# Editing a two-helix minibinder against an actinomycete 3'-5' exoribonuclease

The chemical problem at this site is a mixed surface. Lysine, arginine and aspartate sit close together on a helix, beside loops rich in proline and aromatic residues. A binder has to accommodate both signs of charge while covering nonpolar groups.

The target is a 3'-5' exoribonuclease from Actinomycetes, possibly a single domain of it: MRRYFYDTEFIEDGTTIDLVSIGVVDETGREFYAVSTEFDGSRAIPWVKRNVLDKLPPPADKAWRSRAQIRTSLLDFLTAPGEEVQLWAWIAAYDHVVLCQLWGAMPALAKPVPRFTHELKQRWEDAGSPPLPPKSPDAHDALVDARHGLAVWRSLTT

The starting binder has 64 residues: GITEAEAADLRERVRADEARIRAHRRYVETVKPSGQDRRIALMQVSWYEAFNKQYRATLAAFEA

Predicted starting complex, target first:
Amino acid sequence: MRRYFYDTEFIEDGTTIDLVSIGVVDETGREFYAVSTEFDGSRAIPWVKRNVLDKLPPPADKAWRSRAQIRTSLLDFLTAPGEEVQLWAWIAAYDHVVLCQLWGAMPALAKPVPRFTHELKQRWEDAGSPPLPPKSPDAHDALVDARHGLAVWRSLTT
Amino acid sequence: GITEAEAADLRERVRADEARIRAHRRYVETVKPSGQDRRIALMQVSWYEAFNKQYRATLAAFEA
């Protein structure tokens, strides 16, 4: 079994959630990052524009991928070690939905991908809410926030 | 309505977005990217144009 810590950024309106970006870090430090080419950024609320859209990589960056390319490369990233996949995220409810949407409806979810993301905030509360590791000033970057999730998990597992 | 401080913030946001639009258009015109790179640049232009249309309408109402 191998643990993966991830974060997503997304456009949401209270009814739908559209992936903007995903960052994933495994417990050995392998990293994955992608930005979807298939969301409508003009639908972002002001906070998402300032904190997410304004910080996206330039057009030539290799992180920009179609949803199908993200799905395929993410599955390869998760399965490359040949171990059972365990997913972790901080306040994970929307992150898990957005991740699963890469495959469509739940019956189409690839078998190695768990139907459950472990909630890192719950583990933190169960440990007595100890001081968290410091956050990077680049918060709201999905890869930066995924790295922080790994740091939090390590701090709770000593 | 918005306050004078909020209007100043919106004017700064309009200027920042105009700079982003110019940078992406210049990228398209000078580098001549193709395929996905071109689509991403023009897609971002359309986002920032839509945001600035809304900001300018709000500023026009404040200044009236």

The structures are computed rather than measured, so every effect on binding is a prediction. Each trial edits the best design so far, called the parent. Edited residues always belong to the binder, whose first helix faces target Lys49, Arg50 and Asp54, while its second runs from there to the loop carrying target Pro59 and Trp64.

## Trial 1: Ala50→Thr and Phe51→Asn

Both positions lie in helix 2. Ala50 grazes target Ser42, and Phe51 rests against target Gly41, Ser42, Lys49 and Leu53.

The pair is predicted to be very harmful, leaving no reliable binding pose. A small polar amide probably cannot replace the ring's broad nonpolar face, though threonine may contribute to the loss.

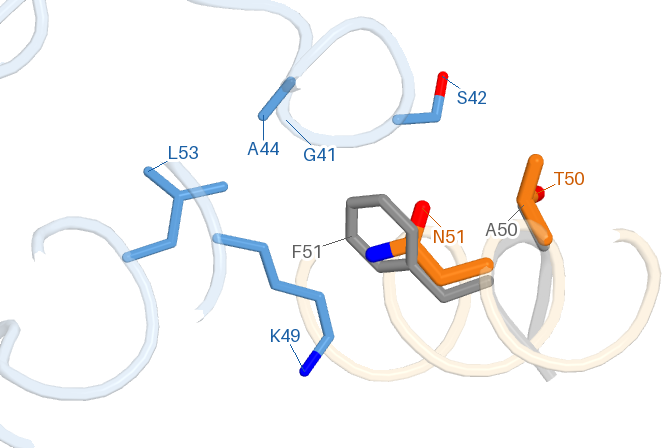
Phe51→Asn and Ala50→Thr near target Gly41, Ser42, Lys49 and Leu53, with old side chains gray, new ones orange and target residues blue. Each close-up shows one of several predicted models, with close polar atoms joined by dashes; some don't hold up in repeat predictions, and the text doesn't count them.

## Trial 2: Asp37→His and Ala41→Phe

In helix 2, Asp37 skims target Pro59 and Ala60, while Ala41 sits against that same proline.

These edits are predicted to be severely harmful, and the binder finds no convincing placement. Phenylalanine may be too large for a spot where a methyl group already reaches the target, but histidine's part cannot be separated out.

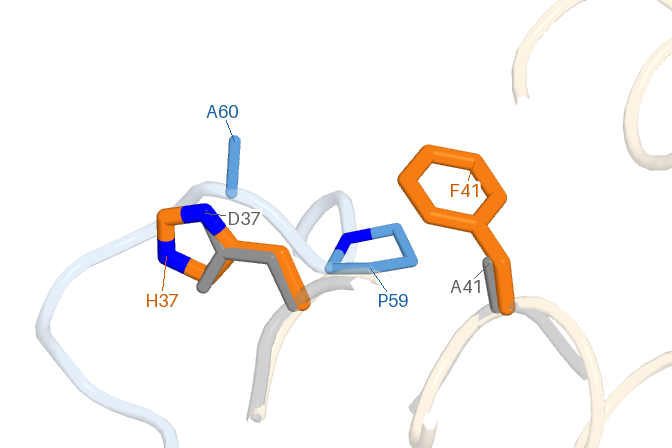
Asp37→His and Ala41→Phe beside target Pro59 and Ala60.

## Trial 3: Trp47→Leu and Phe51→Ile

Trp47, one helical turn from Phe51, covers target Phe39, Gly41, Ser42 and Leu56. Phe51 continues the patch toward target Leu53.

Replacing both rings is predicted to be highly harmful, with no dependable pose. Both newcomers are hydrophobic, so size and shape probably matter too. Flat rings can lie close over a glycine's exposed backbone in a way that branched chains cannot.

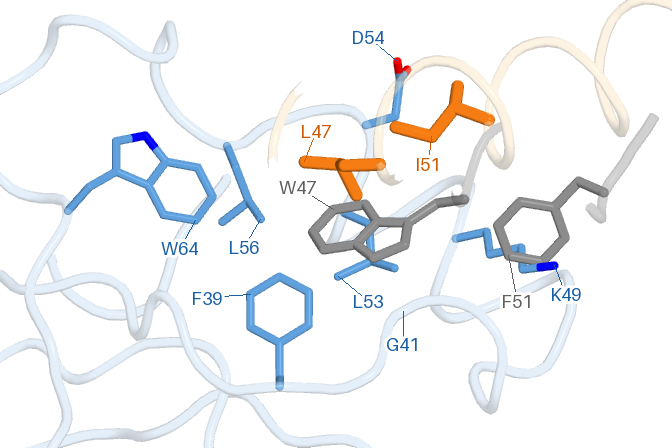
Trp47→Leu and Phe51→Ile with target Phe39, Gly41, Leu53 and Leu56.

## Trial 4: Asp17→Glu and Gln36→Ile

Asp17, in helix 1, forms a salt bridge with target Lys49 near the like-charged target Asp54. Gln36, in helix 2, contacts target Thr37 and hydrogen-bonds to the backbone of target Trp64.

The combination is predicted to be harmful. Glu17 keeps the bridge, but Ile36 hardly reaches Thr37 and has no side-chain group for hydrogen bonding, a plausible cause. Binder Tyr48 also loses its bond to target Asp54, and binder Tyr55 leaves target Lys49.

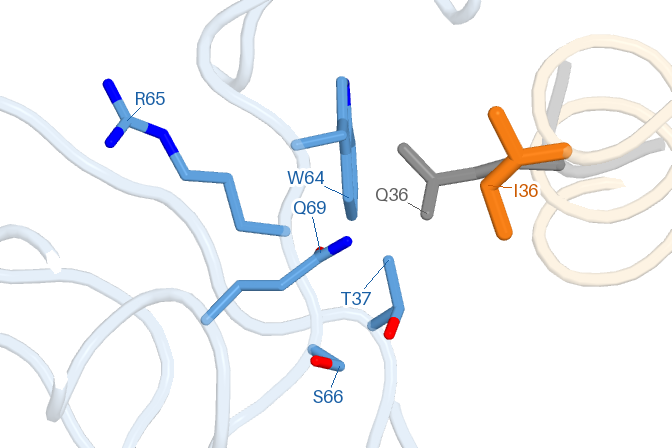
Gln36→Ile near target Thr37, Trp64 and Arg65.

## Trial 5: Arg20→Glu and Met43→Asn

Arg20, in helix 1, lies against target Asp54 and forms a salt bridge with it, despite the nearby target Lys49. Met43, in helix 2, lightly touches target Thr37, Phe39 and Trp64.

This variant is predicted to be very harmful and yields no trustworthy pose. The charge reversal would put one carboxylate against another, although losing methionine's nonpolar surface may also count.

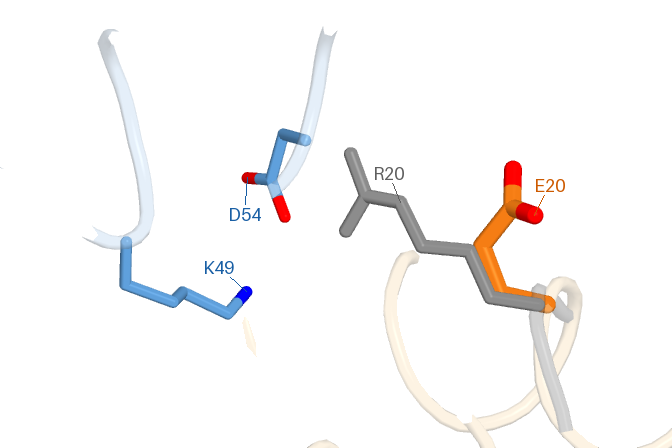
Arg20→Glu beside target Lys49 and Asp54.

## Trial 6: Asp17→Asn and Ile40→Leu

Asp17 supplies a charge partner for target Lys49. Ile40, in helix 2, nestles among target Thr37, Pro59 and Trp64.

Conservative as they look, the edits are predicted to be severely harmful, and no pose is well supported. Neutral asparagine cannot make a salt bridge, and leucine branches farther from the backbone, which may fit the loop poorly. Either could be responsible.

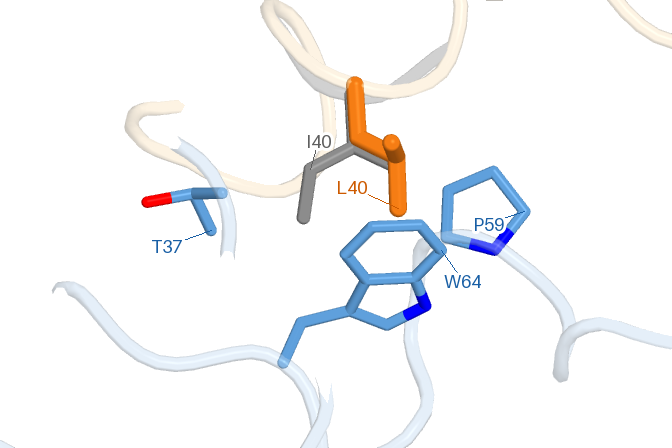
Ile40→Leu near target Thr37, Pro59 and Trp64, with the variant laid onto the parent's pose.

## Trial 7: Arg20→Phe and Tyr48→Arg

Both original residues engage target Asp54, Arg20 by a salt bridge and Tyr48, from helix 2, by a hydrogen bond. Tyr48 also leans on target Lys49.

The exchange is predicted to be very harmful. Arg48 takes over the bridge to Asp54 but gives up the packing on Lys49, and Phe20 makes no lasting contact. Other contacts rearrange as well. Apparently a relocated salt bridge does not replace what the original pair provides.

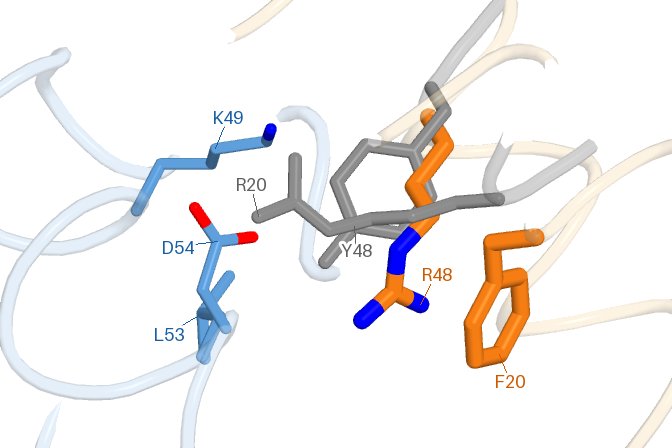
Tyr48→Arg and Arg20→Phe near target Lys49, Leu53 and Asp54.

## Trial 8: Arg13→Lys and Asp37→Ile

Arg13, in helix 1, presses against target Arg50, bringing two positive charges together. Asp37 only brushes target Pro59 and Ala60.

The pair is predicted to be helpful, and this design becomes the parent. Lys13 has no persistent target contact, while Ile37 packs against Pro59 and Ala60. Relief of repulsion and better cover of the nonpolar loop are both plausible reasons. Elsewhere, binder Gln44 gains contact with target Trp64, while binder Tyr27 and Gln36 lose some packing.

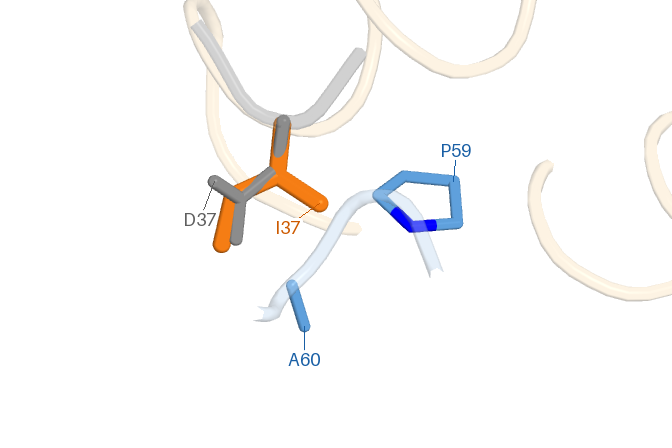
Asp37→Ile beside target Pro59 and Ala60.

## Trial 9: His24→Asn and Tyr48→Arg

His24, in helix 1, now only grazes target Pro59. Tyr48 still spans target Lys49 and Asp54.

Even with Arg20 retained, the result is predicted to be highly harmful. Asn24 touches the proline as faintly as histidine does. Arg48 bridges to Asp54 but again leaves Lys49, and binder Arg20 loses its packing on Asp54. Suspicion falls on Arg48, since tyrosine can cover lysine's hydrocarbon chain without adding positive charge.

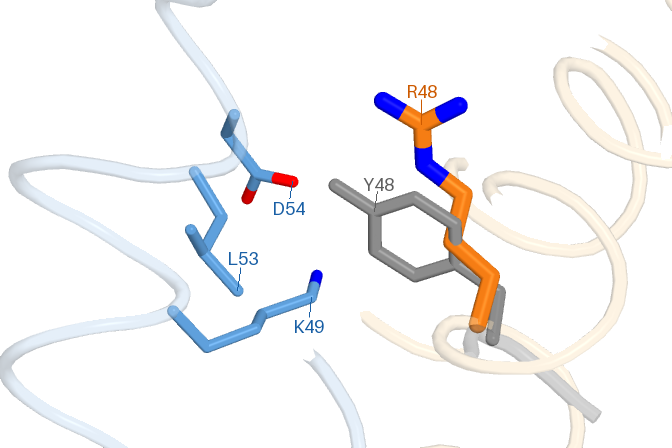
Tyr48→Arg with target Lys49, Leu53 and Asp54.

## Trial 10: Asp17→Asn and Ala41→Gln

Asp17 pairs with target Lys49, and Ala41 lies against target Pro59.

Together the edits are predicted to be very harmful. The pose shifts, neither new residue holds a steady contact, and binder Ile37 comes off target Pro59 and Ala60. Lost charge at 17 and crowding at 41 both fit the earlier trials, but neither is tested alone.

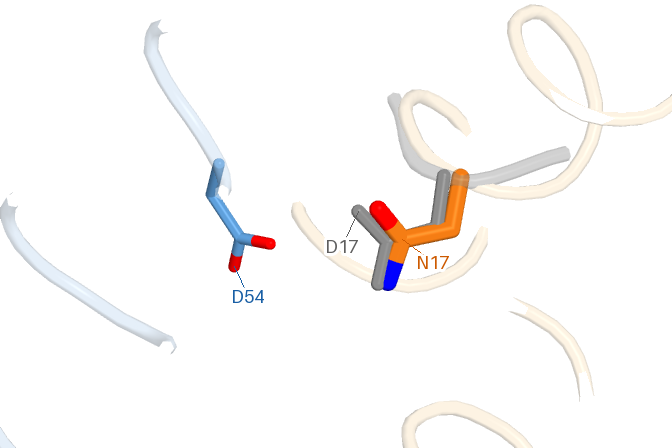
Asp17→Asn near target Asp54, with the old binder laid onto the new pose.

## Trial 11: Lys13→Glu and Ile40→Val

Lys13 has no stable partner on the target. Ile40 touches target Thr37, Pro59 and Trp64.

These edits are predicted to be helpful, and both pass into the new parent. Glu13 forms salt bridges with target Lys49 and Arg50, which likely outweigh its proximity to target Asp54. Val40 gives up Thr37 but keeps Pro59 and Trp64, and binder Gln36 regains Thr37. Unlike leucine, valine preserves isoleucine's branch next to the backbone, which may suit this spot.

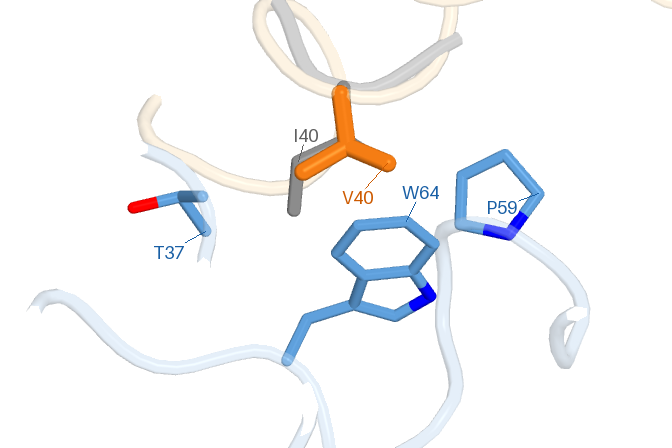
Ile40→Val among target Thr37, Pro59 and Trp64.

## Trial 12: His24→Asn and Gln44→Lys

His24 remains at the fringe of target Pro59. Gln44, in helix 2, makes only glancing contact with target Pro57, Pro59 and Trp64.

The change is predicted to be helpful, so the parent takes on both edits. Lys44 donates a hydrogen bond to the backbone of Pro57 and lies along Trp64, a good use of its charged tip and long nonpolar stem. Asn24 makes no new contact, so lysine is the likelier contributor. Asn24's presence here also strengthens the case against Arg48 in trial 9.

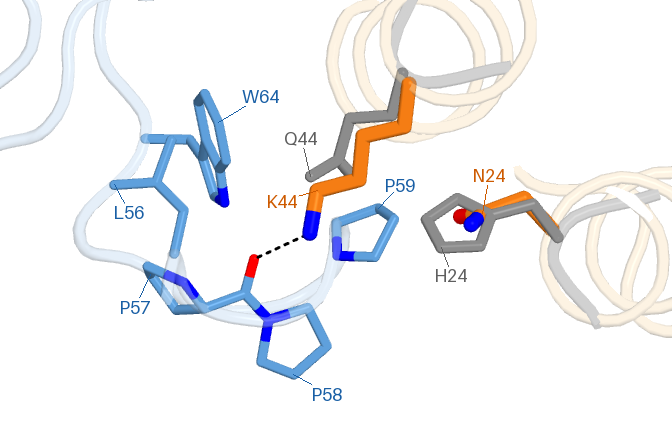
Gln44→Lys and His24→Asn near target Pro57, Pro59 and Trp64.

## Trial 13: Ala23→Gly and Gln54→Glu

Neither Ala23 in helix 1 nor Gln54 in helix 2 has a regular contact with the target.

The edits are predicted to be harmless, with essentially no change, and the parent stays. Both replacements remain clear of the target, which probably explains the indifference.

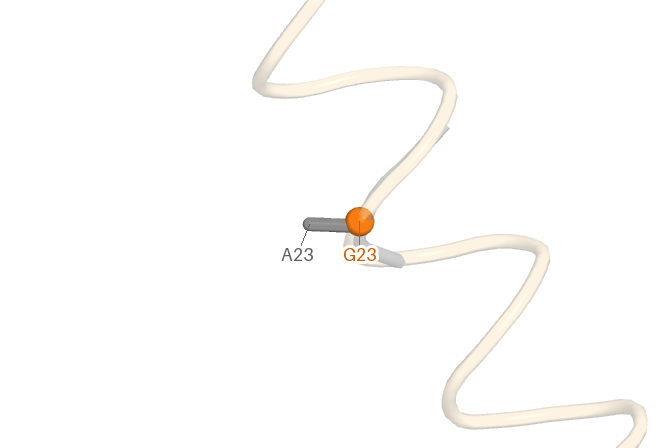
Ala23→Gly, with no target residue close enough to be drawn.

## Trial 14: Glu13→Leu and Phe51→Ala

Glu13 packs against target Lys49 and Arg50 and forms salt bridges with both. Phe51 covers target Gly41, Ser42, Lys49 and Leu53.

This pair is predicted to be severely harmful. Leu13 retains only packing on Arg50, and Ala51 reaches only Lys49. Binder Tyr48 loses its hydrogen bond and binder Tyr55 its contact, and gains elsewhere do not compensate. The likely cost is losing charge pairing and aromatic cover together.

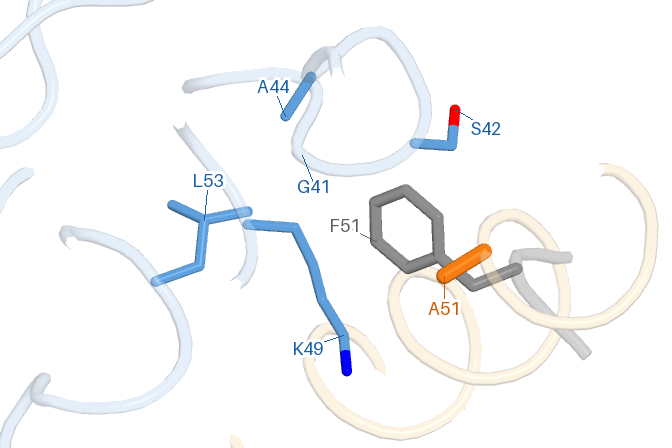
Phe51→Ala near target Gly41, Ser42, Lys49 and Leu53.

## Trial 15: Gln54→Glu and Glu63→Asp

Gln54 and Glu63, both in helix 2, have no sustained contact with the target.

Binding is predicted to be about unchanged, making the edits harmless, and the parent is kept. Neither new carboxylate finds a partner, suggesting that added negative charge helps only where it meets the target's basic residues.

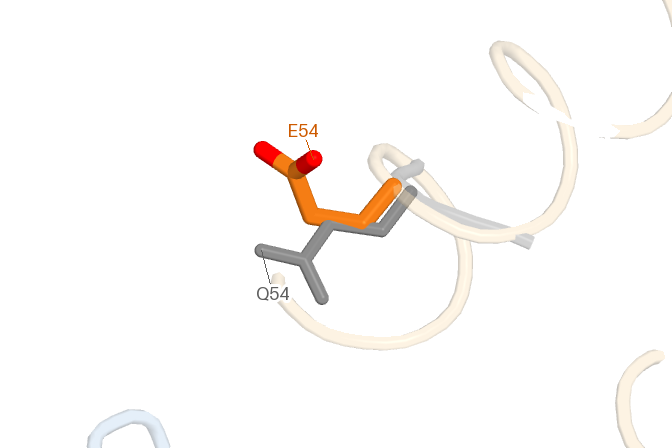
Gln54→Glu, with no target residue near enough to appear.

## Trial 16: Ile37→Arg and Ala50→Tyr

Ile37 rests on target Pro59 and Ala60, while Ala50 just reaches target Ser42.

The two larger residues are predicted to be harmless but bring no clear gain, so neither is adopted. Arg37 keeps Ala60 and loses Pro59, which binder Tyr27 now touches. Tyr50 packs on Ser42, while binder Tyr55 leaves target Lys49. Gains and losses may cancel. The room for tyrosine also suggests that bulk at 50 was not the trouble in trial 1.

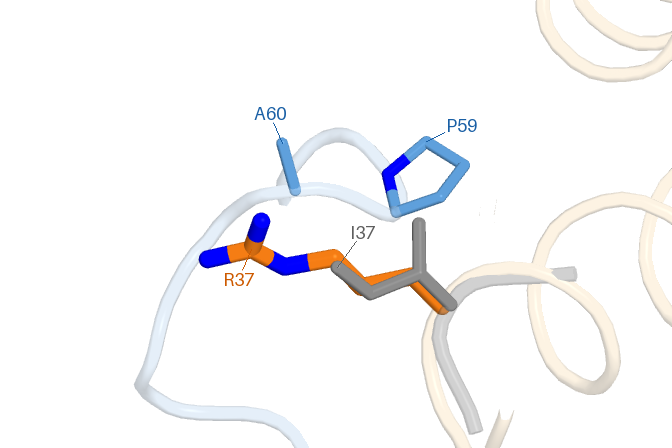
Ile37→Arg beside target Pro59 and Ala60.

## The resulting design

The best design is the one from trial 12: GITEAEAADLREEVRADEARIRANRRYVETVKPSGQIRRVALMKVSWYEAFNKQYRATLAAFEA

It carries Arg13→Glu, His24→Asn, Asp37→Ile, Ile40→Val and Gln44→Lys. It is predicted to bind far better than the start, with a confidently modelled interface.

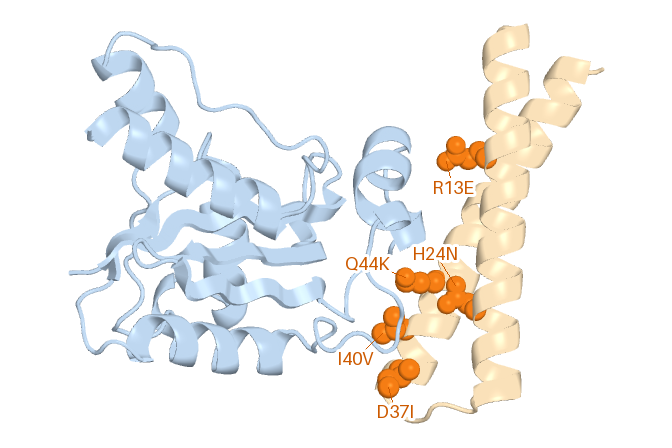
The whole final complex, with the target pale blue, the binder pale orange and side chains that differ from the start as orange spheres.

## What this target wants from a binder

Because the edits come in pairs, individual preferences are inferred. At the charged helix, the predictions favor acids at binder positions 13 and 17 for target Lys49 and Arg50, and Arg20 with Tyr48 for target Asp54. They also favor keeping binder Trp47 and Phe51 as broad rings over the surface around target Gly41.

Along the target's Pro59 and Trp64 loop, they favor a close fit from binder Ile37, Val40 and the small Ala41, although 37 can accommodate arginine. Binder Gln36 and Lys44 add hydrogen bonds to the target's backbone. Binder positions 23, 54 and 63 tolerate the changes tried.

The predictions argue against shrinking the aromatic residues, enlarging 41, placing leucine at 40 or arginine at 48, and removing the charges that pair with target Lys49, Arg50 and Asp54.